The starting design was a helical minibinder of 94 residues, set against a TetR-like C-terminal domain-containing protein from Traorella massiliensis. All structures and outcomes described here were predicted by computer, and none came from an assay.

Target sequence: MFYDFINKKCLNTDSPEEAFVYLLDSSVKNHELILKLMNSQKREQIEKLFVHATKTYLQALIENKVHDLSLNYSDVEVALNFYAFGISGLLLMYCQQKDLDTKILAKQICRFLPSQNQL

Starting design: SEGEKIYKKFLKEFKSSVKEIIKKNKDKEDRDEALDEIIDALGRILEKFKRKIKKNNNPEAKRPLAFLAFFFMYEAFIILAAILAAEEEEEEEE

Here is the predicted structure of the unmutated complex.
């Protein structure tokens, strides 16, 4: 199931919105497990990994835009950190909720992605 | 496609690494050590994936690879949570 989504959706999707819908849908399904993890002694280490993975994804989304616009890399790095922490925090916060409207939240998060805003 | 081949190799490696760590954890008395090992392994896999993304000059392949890293971390969170829960409950029939 998860691997089928990865193989079919990740290879064919140009939309981070579909990616966030999938993550949010999975979090609703696994809400109780996620709560246990976020209340564990490993929470901080796991949050750091999640931020790191989010930043990797965001960096790949904007790489062509940064290159084409000749942006200051120091400013871009700060912006990437800002978005990575912000988006990761939102995803982890809402993943602890049962009654999440995953499609609406995914759209809201995507409106704030760097690919939607000029850097 | 080349992007799909890279995906399948990375997914297989990640899945194998996670299965191995879970198998070791079933025999260990210290769950905290097992979680540390899984977290460390996930970090190494993410760094390997970042290197693959940097080497790939095809923008259309970079997004799927980056998305894969993001999903690996999320899937790993679910696996870690399942390990934490297993000490109190038996796993249901597969």
């Amino acid at each position: 199931m998860f691997y089928d989504f990865i193989n079919k959706k990740c290879l064919n999707t140009d939309s981070p919105e579909e990616a966030f819908v999938y993550l949010l849908d999975s979090s609703v399904k696994n809400h109780e497990l996620i709560l246990k993890l976020m209340n564990s002694q490993k929470r901080e280490q796991i949050e750091k990994l999640f931020v790191h993975a989010t930043k990797t994804y965001l960096q790949a989304l904007i790489e062509n835009k940064v290159h084409d616009l000749s942006l200051n890399y120091s400013d871009v790095e700060v912006a990437l950190n800002f978005y990575a922490f912000g988006i990761s925090g939102l995803l982890l916060m809402y993943c602890q909720q049962k009654d999440l409207d995953t499609k609406i939240l995914a759209k809201q998060i995507c409106r704030f992605l760097p690919s939607q805003n000029q850097l | 496609s080349e992007g799909e081949k890279i995906y399948k190799k990375f997914l297989k490696e990640f899945k194998s690494s996670v299965k191995e760590i879970i198998k070791k954890n079933k025999d260990k008395e210290d769950r905290d050590e097992a979680l540390d090992e899984i977290i460390d392994a996930l970090g190494r896999i993410l760094e390997k994936f970042k290197r693959k993304i940097k080497k790939n000059n095809n923008p259309e392949a970079k997004r799927p690879l980056a998305f894969l890293a993001f999903f690996f971390m999320y899937e790993a969170f679910i696996i870690l949570a399942a390990i934490l829960a297993a000490e109190e409950e038996e796993e249901e029939e597969e």

The binder's third helix laid Phe67, Phe70, Phe71, Tyr74 and Phe77 along a largely hydrophobic surface of the target. Its second helix ran alongside, with Asp32 and Asp36 forming salt bridges to the target's Lys42, while its first touched the target near the N-terminus. Each candidate was made from, and compared with, the best design so far, called the reference. Edited residues always belong to the binder.

The first candidate combined Leu46Phe, Phe70Leu and Tyr74Phe. Leu46 had touched the target's His52 and Ala53, Phe70 had sat among its Phe20, Leu23, Phe50 and Tyr57, and Tyr74 had hydrogen-bonded to its backbone at Leu23 and Ser27. Predicted binding was about the same, so the reference stayed. Leu70 lost the target's Phe20, and Phe74 had no hydroxyl for those bonds, but Phe46 and Phe74 each found additional partners, which may have compensated.

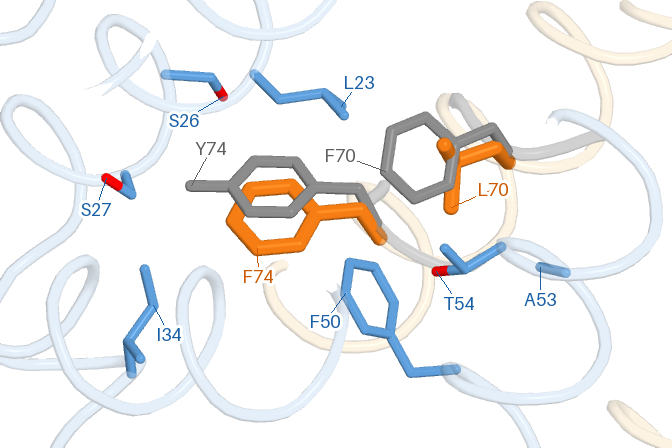
Phe70Leu and Tyr74Phe near the target's Leu23, Ser27 and Phe50, with old side chains gray, new ones orange and target residues blue. The close-ups each come from a single predicted structure, whose polar contacts are dashed; the discussion ignores those that don't recur across predictions.

Met73Trp, Glu75Phe and Ala81Met came next, replacing residues that had rested on the target's Leu49 and Ala53, its Phe2, and its Leu33 and Leu37, respectively. This was a poorer predicted binder and was dropped. It could not be placed reliably on the target. Three larger side chains may have crowded the interface, but no contacts could confirm that.

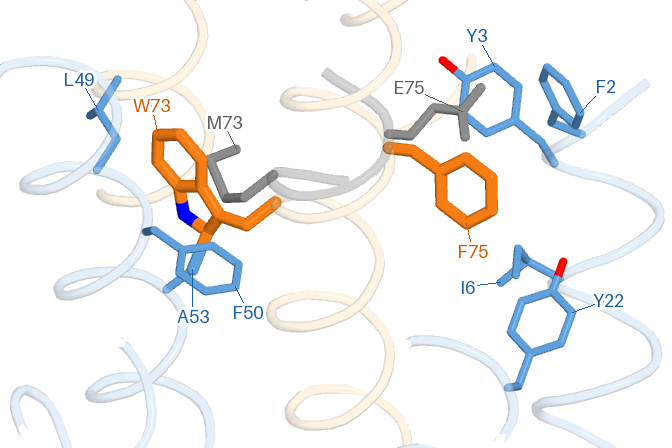
Met73Trp and Glu75Phe with the target's Phe2, Tyr3, Leu49 and Ala53.

Lys15Leu changed a first-helix residue that lay against the target's Tyr3. The candidate was neither a better nor a poorer predicted binder, and the lysine stayed. Leucine kept the same contact, suggesting that either hydrocarbon chain could serve there.

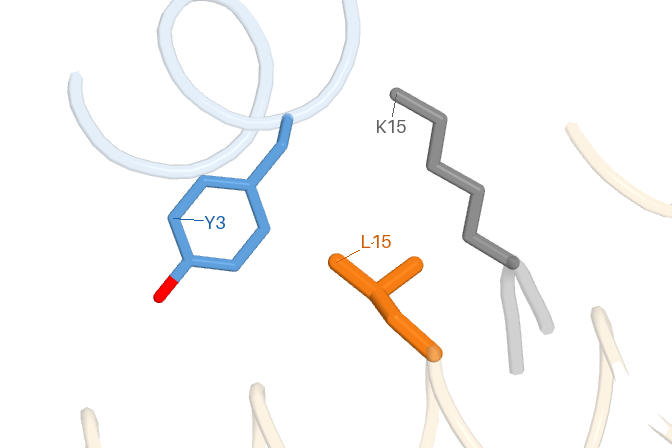
Lys15Leu beside the target's Tyr3.

Lys62Gln neutralized a third-helix residue that had formed a salt bridge with the target's Glu63. Predicted binding held level, and the reference was unchanged. Gln62 only grazed the target's Ala60, so the lost bridge seemed to have been worth little, as is common for pairs exposed to water.

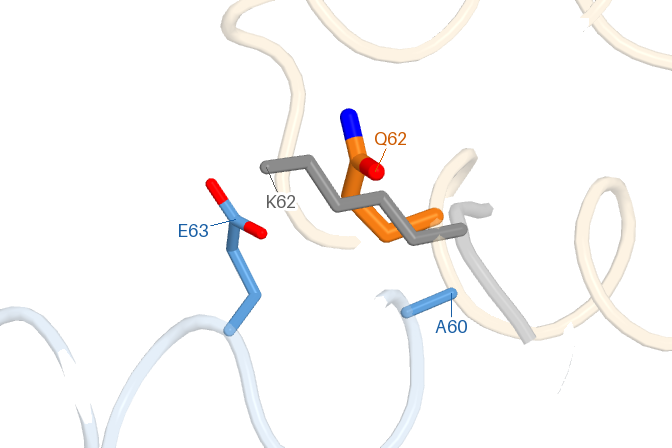
Lys62Gln with the target's Ala60 and Glu63.

Asp27Lys reversed a charge in a binder loop that had no consistent contact with the target. The result was a better predicted binder and became the reference. Lys27 made no lasting contact either. Interactions shifted elsewhere, including a new hydrogen bond from the binder's Ser1 to the target's Asn7, but the contacts did not explain the gain.

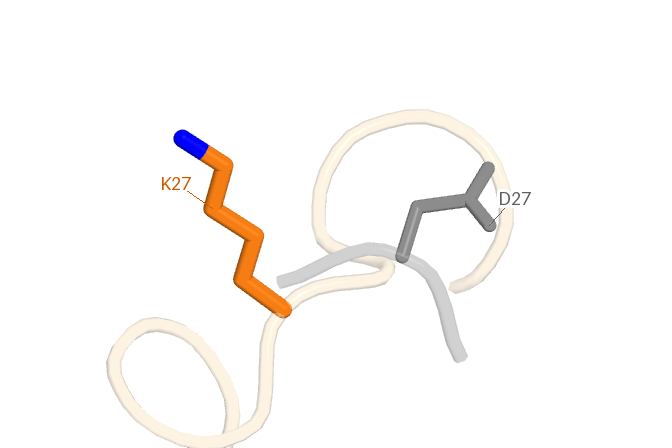
Asp27Lys, with the old binder laid onto the new pose and no target residue close enough to draw.

The next candidate carried Glu47Arg, Ala66Ser and Phe70Leu. Glu47 had hydrogen-bonded to the target's His52, Ala66 had touched its Tyr57, and Phe70 had reached its Phe20 and Leu91, among others. It was set aside as a poorer predicted binder. Arg47 hardly met the histidine, Ser66 added a contact with the target's Thr56, and Leu70 reached neither Phe20 nor Leu91. Since Leu70 had also appeared in a level candidate, it could not be blamed alone.

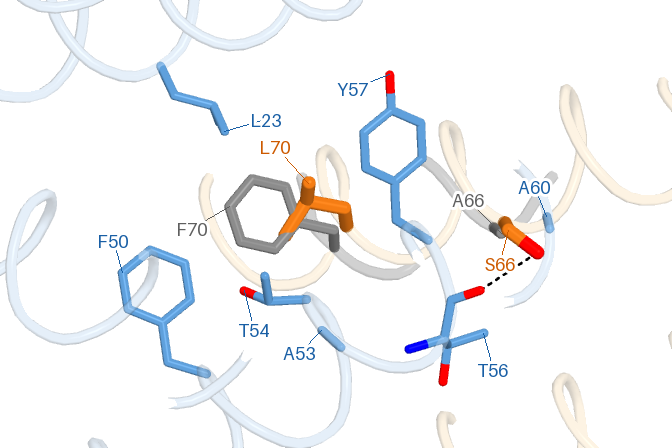
Phe70Leu and Ala66Ser among the target's Leu23, Phe50, Thr56 and Tyr57.

Phe67Ala removed a ring that had lain against the target's Leu11, Ala19, Phe20 and Tyr57. This single edit made a poorer predicted binder, so Phe67 stayed. Alanine touched only the target's Cys10 and Tyr57, and probably left a hydrophobic hollow unfilled.

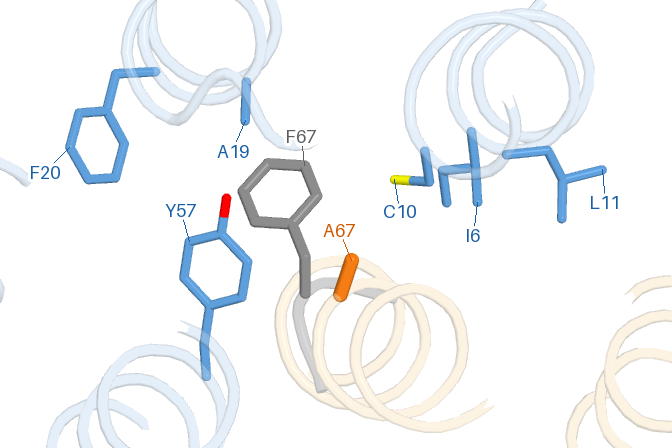
Phe67Ala with the target's Cys10, Leu11, Ala19, Phe20 and Tyr57.

Pro64Lys, Phe77Met and Ala81Gly all fell on the third helix. Pro64 had touched the target's Leu11, Phe77 its Leu37, Ile46 and Phe50, and Ala81 its Leu33 and Leu37. Together they gave a far better predicted binder, which took over as the reference. Lys64 formed a salt bridge with the target's Asp14, while Met77 kept the ring's partners and added the target's Met38 and Leu92. Gly81 made only glancing contact. A flexible methionine and a smaller neighbor may have let the helix settle more snugly, though no edit was isolated.

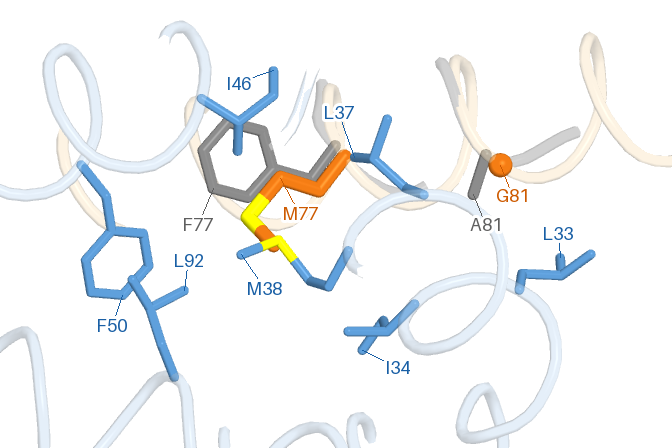
Phe77Met and Ala81Gly near the target's Leu33, Leu37, Met38, Ile46 and Leu92.

Glu75Tyr put an aromatic ring where glutamate had leaned on the target's Phe2. A far poorer predicted binder resulted, and it was discarded. Tyr75 touched the target's Phe2 and Tyr3, yet the binder's Asp36 lost a hydrogen bond to the target's Gln45, and the binder's Leu42 and Leu46 lost the target's Leu49. The ring may have gained local contact by unseating the second helix.

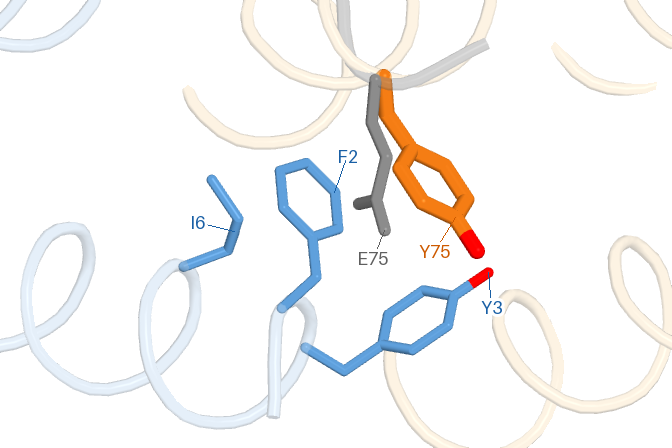
Glu75Tyr beside the target's Phe2, Tyr3 and Ile6.

Ile39Gln, Met77Leu and Gly81Tyr followed. Ile39 had nestled against the target's Lys42, Gln45 and Ile46, Met77 had reached its Leu37, Met38 and Leu92, and Gly81 had skimmed its Leu37. The reference stood, as this was a much poorer predicted binder. Gln39 touched only the target's Leu49, and Leu77 only its Leu49 and Phe50. Tyr81 now lay on the target's Leu37 and Ile46, suggesting that its bulk had displaced the other two side chains.

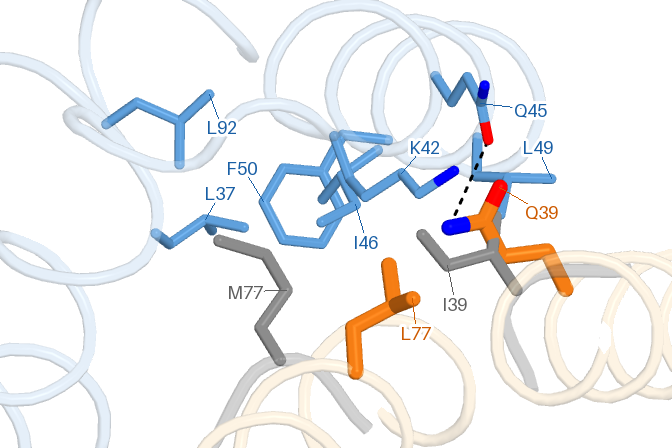
Met77Leu and Ile39Gln with the target's Leu37, Ile46, Leu49 and Phe50.

Another candidate joined Phe67Ser, Glu75Gln and Ile78Phe. The old residues had touched the target's Ala19, Phe20 and Tyr57, its Phe2, and its Asn30, respectively. It proved a poorer predicted binder and was not kept. Gln75 moved to the target's Ile6 and Phe78 spread across several residues, but Ser67 retained only the target's Tyr57. Given the alanine result, losing the ring at 67 was a plausible cause.

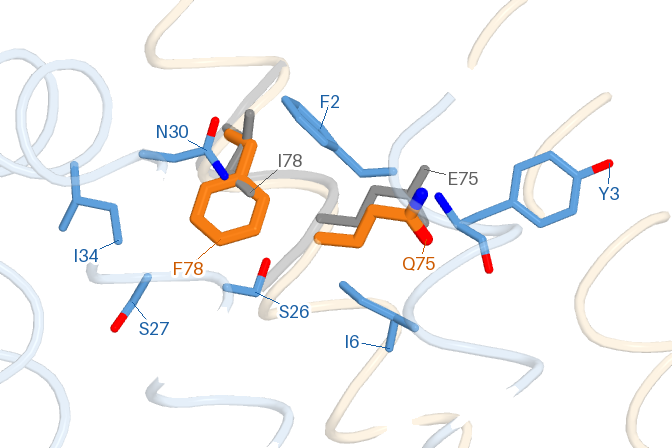
Ile78Phe and Glu75Gln near the target's Phe2, Ile6, Ser27, Asn30 and Ile34.

Asp32Ile, Asp36Phe and Pro59Phe introduced three hydrophobic side chains. Both aspartates had paired with the target's Lys42, Asp36 had also bonded to its Gln45, and Pro59 had touched its Asn64. The candidate was a poorer predicted binder, leaving the reference in place. Phe59 added the target's Glu63, but Ile32 and Phe36 scarcely reached the target. Stripping the lysine of both acidic partners probably contributed.

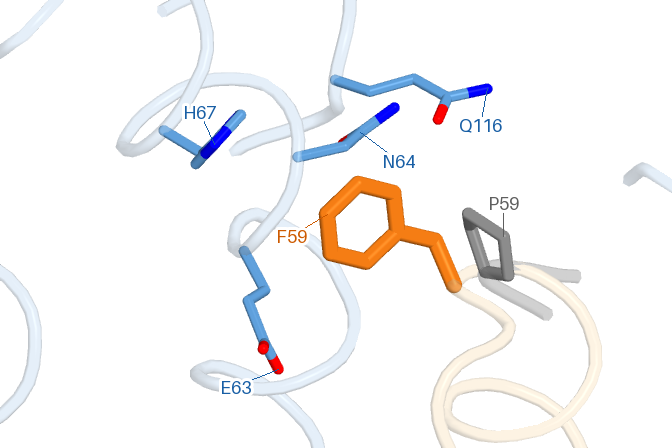
Pro59Phe beside the target's Glu63 and Asn64.

Phe71Ile, Ala82Gln and Leu84Ile were then tried together. Phe71 had contacted the target's Ile6, Cys10, Ala19 and Leu23, Ala82 had brushed its Leu33, and Leu84 had rested on its Lys36 and Leu37. This better predicted binder became the new reference. Ile71 sat on the target's Ile6, Cys10 and Leu11, Gln82 hydrogen-bonded to the backbone of its Met1, and Ile84 kept the same partners. The binder's Ile79 also gained the target's Phe5. The group may have fitted the target's N-terminal segment better, although the credit could not be divided.

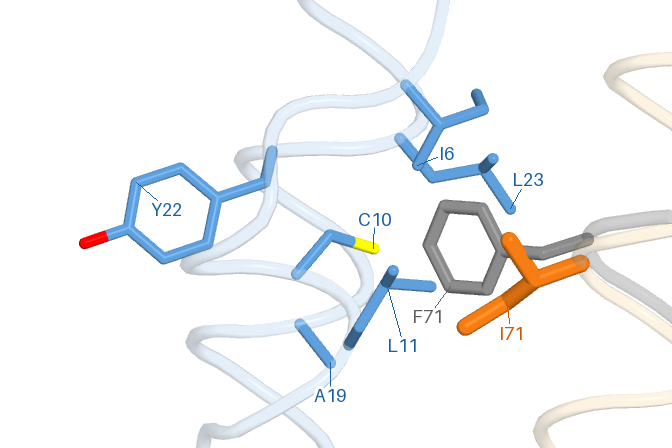
Phe71Ile among the target's Ile6, Cys10, Leu11, Ala19 and Leu23.

Phe67Val, Met77Asn and Gly81His revisited three third-helix sites. Phe67 had touched the target's Ala19, Phe20, Tyr57 and Leu119, Met77 its Leu37, Ile46, Phe50 and Leu92, and Gly81 had lain lightly by its Leu33. The combination was a far poorer predicted binder and was rejected. The binder shifted on the target, with Val67 meeting only the target's Cys10 and Tyr57, Asn77 only its Phe50, and His81 its Leu33. Lost hydrophobic packing and added bulk at 81 could both have contributed.

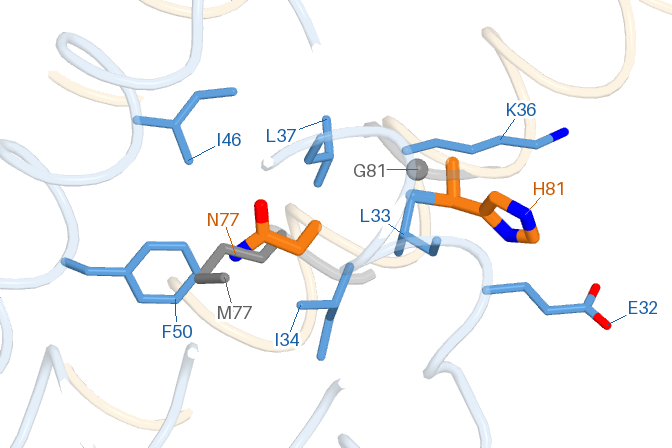
Met77Asn and Gly81His with the target's Leu33, Leu37, Ile46 and Phe50.

In the candidate with Pro59Gly, Lys64His and Phe70Tyr, the old proline had touched the target's Asn64, the lysine had bonded to its backbone at Leu11 and Thr13, and the phenylalanine had filled the pocket by its Phe20 and Leu91. The predicted binding was poorer, and none of the edits was retained. Gly59 made little contact, and His64 lay on the target's Asp14 without the backbone bonds. Tyr70 gained a hydrogen bond to the target's Thr54 but lost its Leu91. The missing backbone bonds or the cost of burying a hydroxyl might explain the decline.

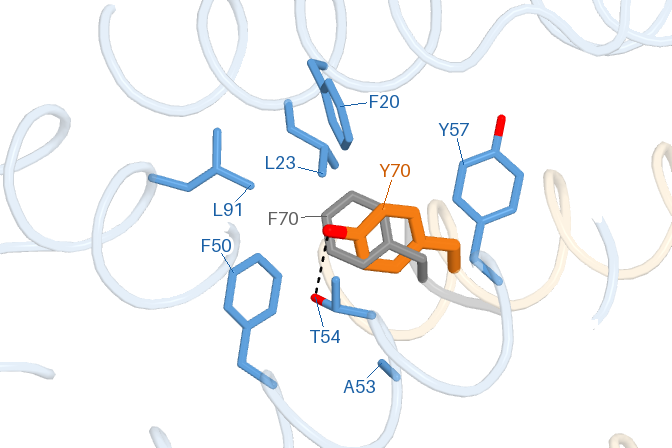
Phe70Tyr among the target's Phe20, Phe50, Thr54, Tyr57 and Leu91.

Phe67Leu, Met73Ile and Ala85Val kept all three positions hydrophobic. Phe67 had lain by the target's Ala19, Phe20, Tyr57 and Leu119, Met73 by its Ile46, Leu49, Phe50 and Ala53, and Ala85 by its Lys36. The candidate was a comparable predicted binder and did not replace the reference. Leu67 kept the target's Ala19 and Tyr57, Ile73 lost only its Ile46, and Val85 added its Leu33. Leucine may have been large enough at 67, since the smaller replacements had all lost the target's Ala19.

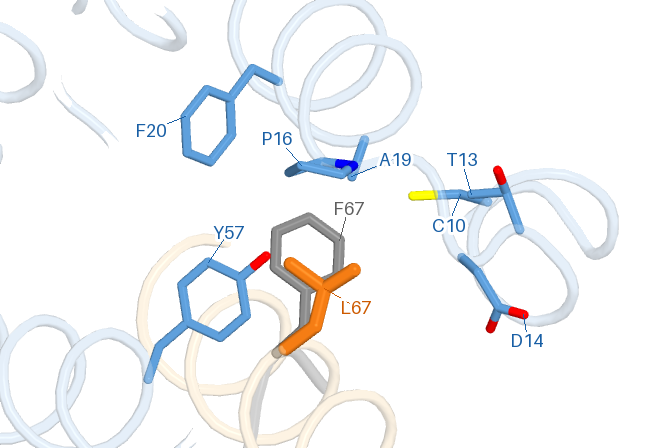
Phe67Leu near the target's Ala19, Phe20 and Tyr57.

The best design overall carried Asp27Lys, Pro64Lys, Phe71Ile, Phe77Met, Ala81Gly, Ala82Gln and Leu84Ile. It was a far better predicted binder than the start, and its interface was modelled with confidence.

Final design: SEGEKIYKKFLKEFKSSVKEIIKKNKKKEDRDEALDEIIDALGRILEKFKRKIKKNNNPEAKRKLAFLAFIFMYEAMIILGQIIAAEEEEEEEE

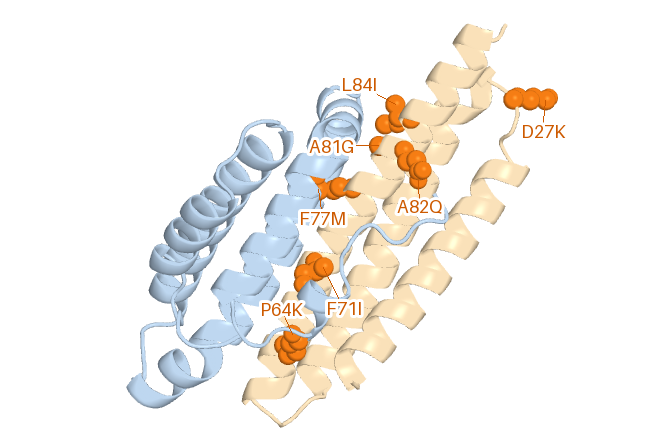
The whole final complex, with the target pale blue, the binder pale orange and side chains that differ from the start as orange spheres.

Taken together, the predictions favored a hydrophobic stripe along the binder's third helix. Position 67 needed a large nonpolar side chain, phenylalanine or possibly leucine, against the target's Ala19 and Tyr57. The best design kept phenylalanine at 70, by the target's Phe20 and Phe50, and had isoleucine at 71 and methionine at 73. The largest gain came with lysine at 64, methionine at 77 reaching the target's Leu37 and Leu92, and glycine at 81, though only as a group.

Around that stripe, the predictions favored keeping the binder's Asp32 and Asp36 opposite the target's Lys42, with Ile39 packed nearby. Lys64 and Gln82 offered hydrogen bonds to the target's backbone, while binder positions 15 and 62 tolerated the substitutions tried. Candidates fared worse with small residues at 67, aromatic rings at 75 or bulky side chains at 81. Only Phe67Ala and Glu75Tyr isolated those effects, making them the firmest warnings.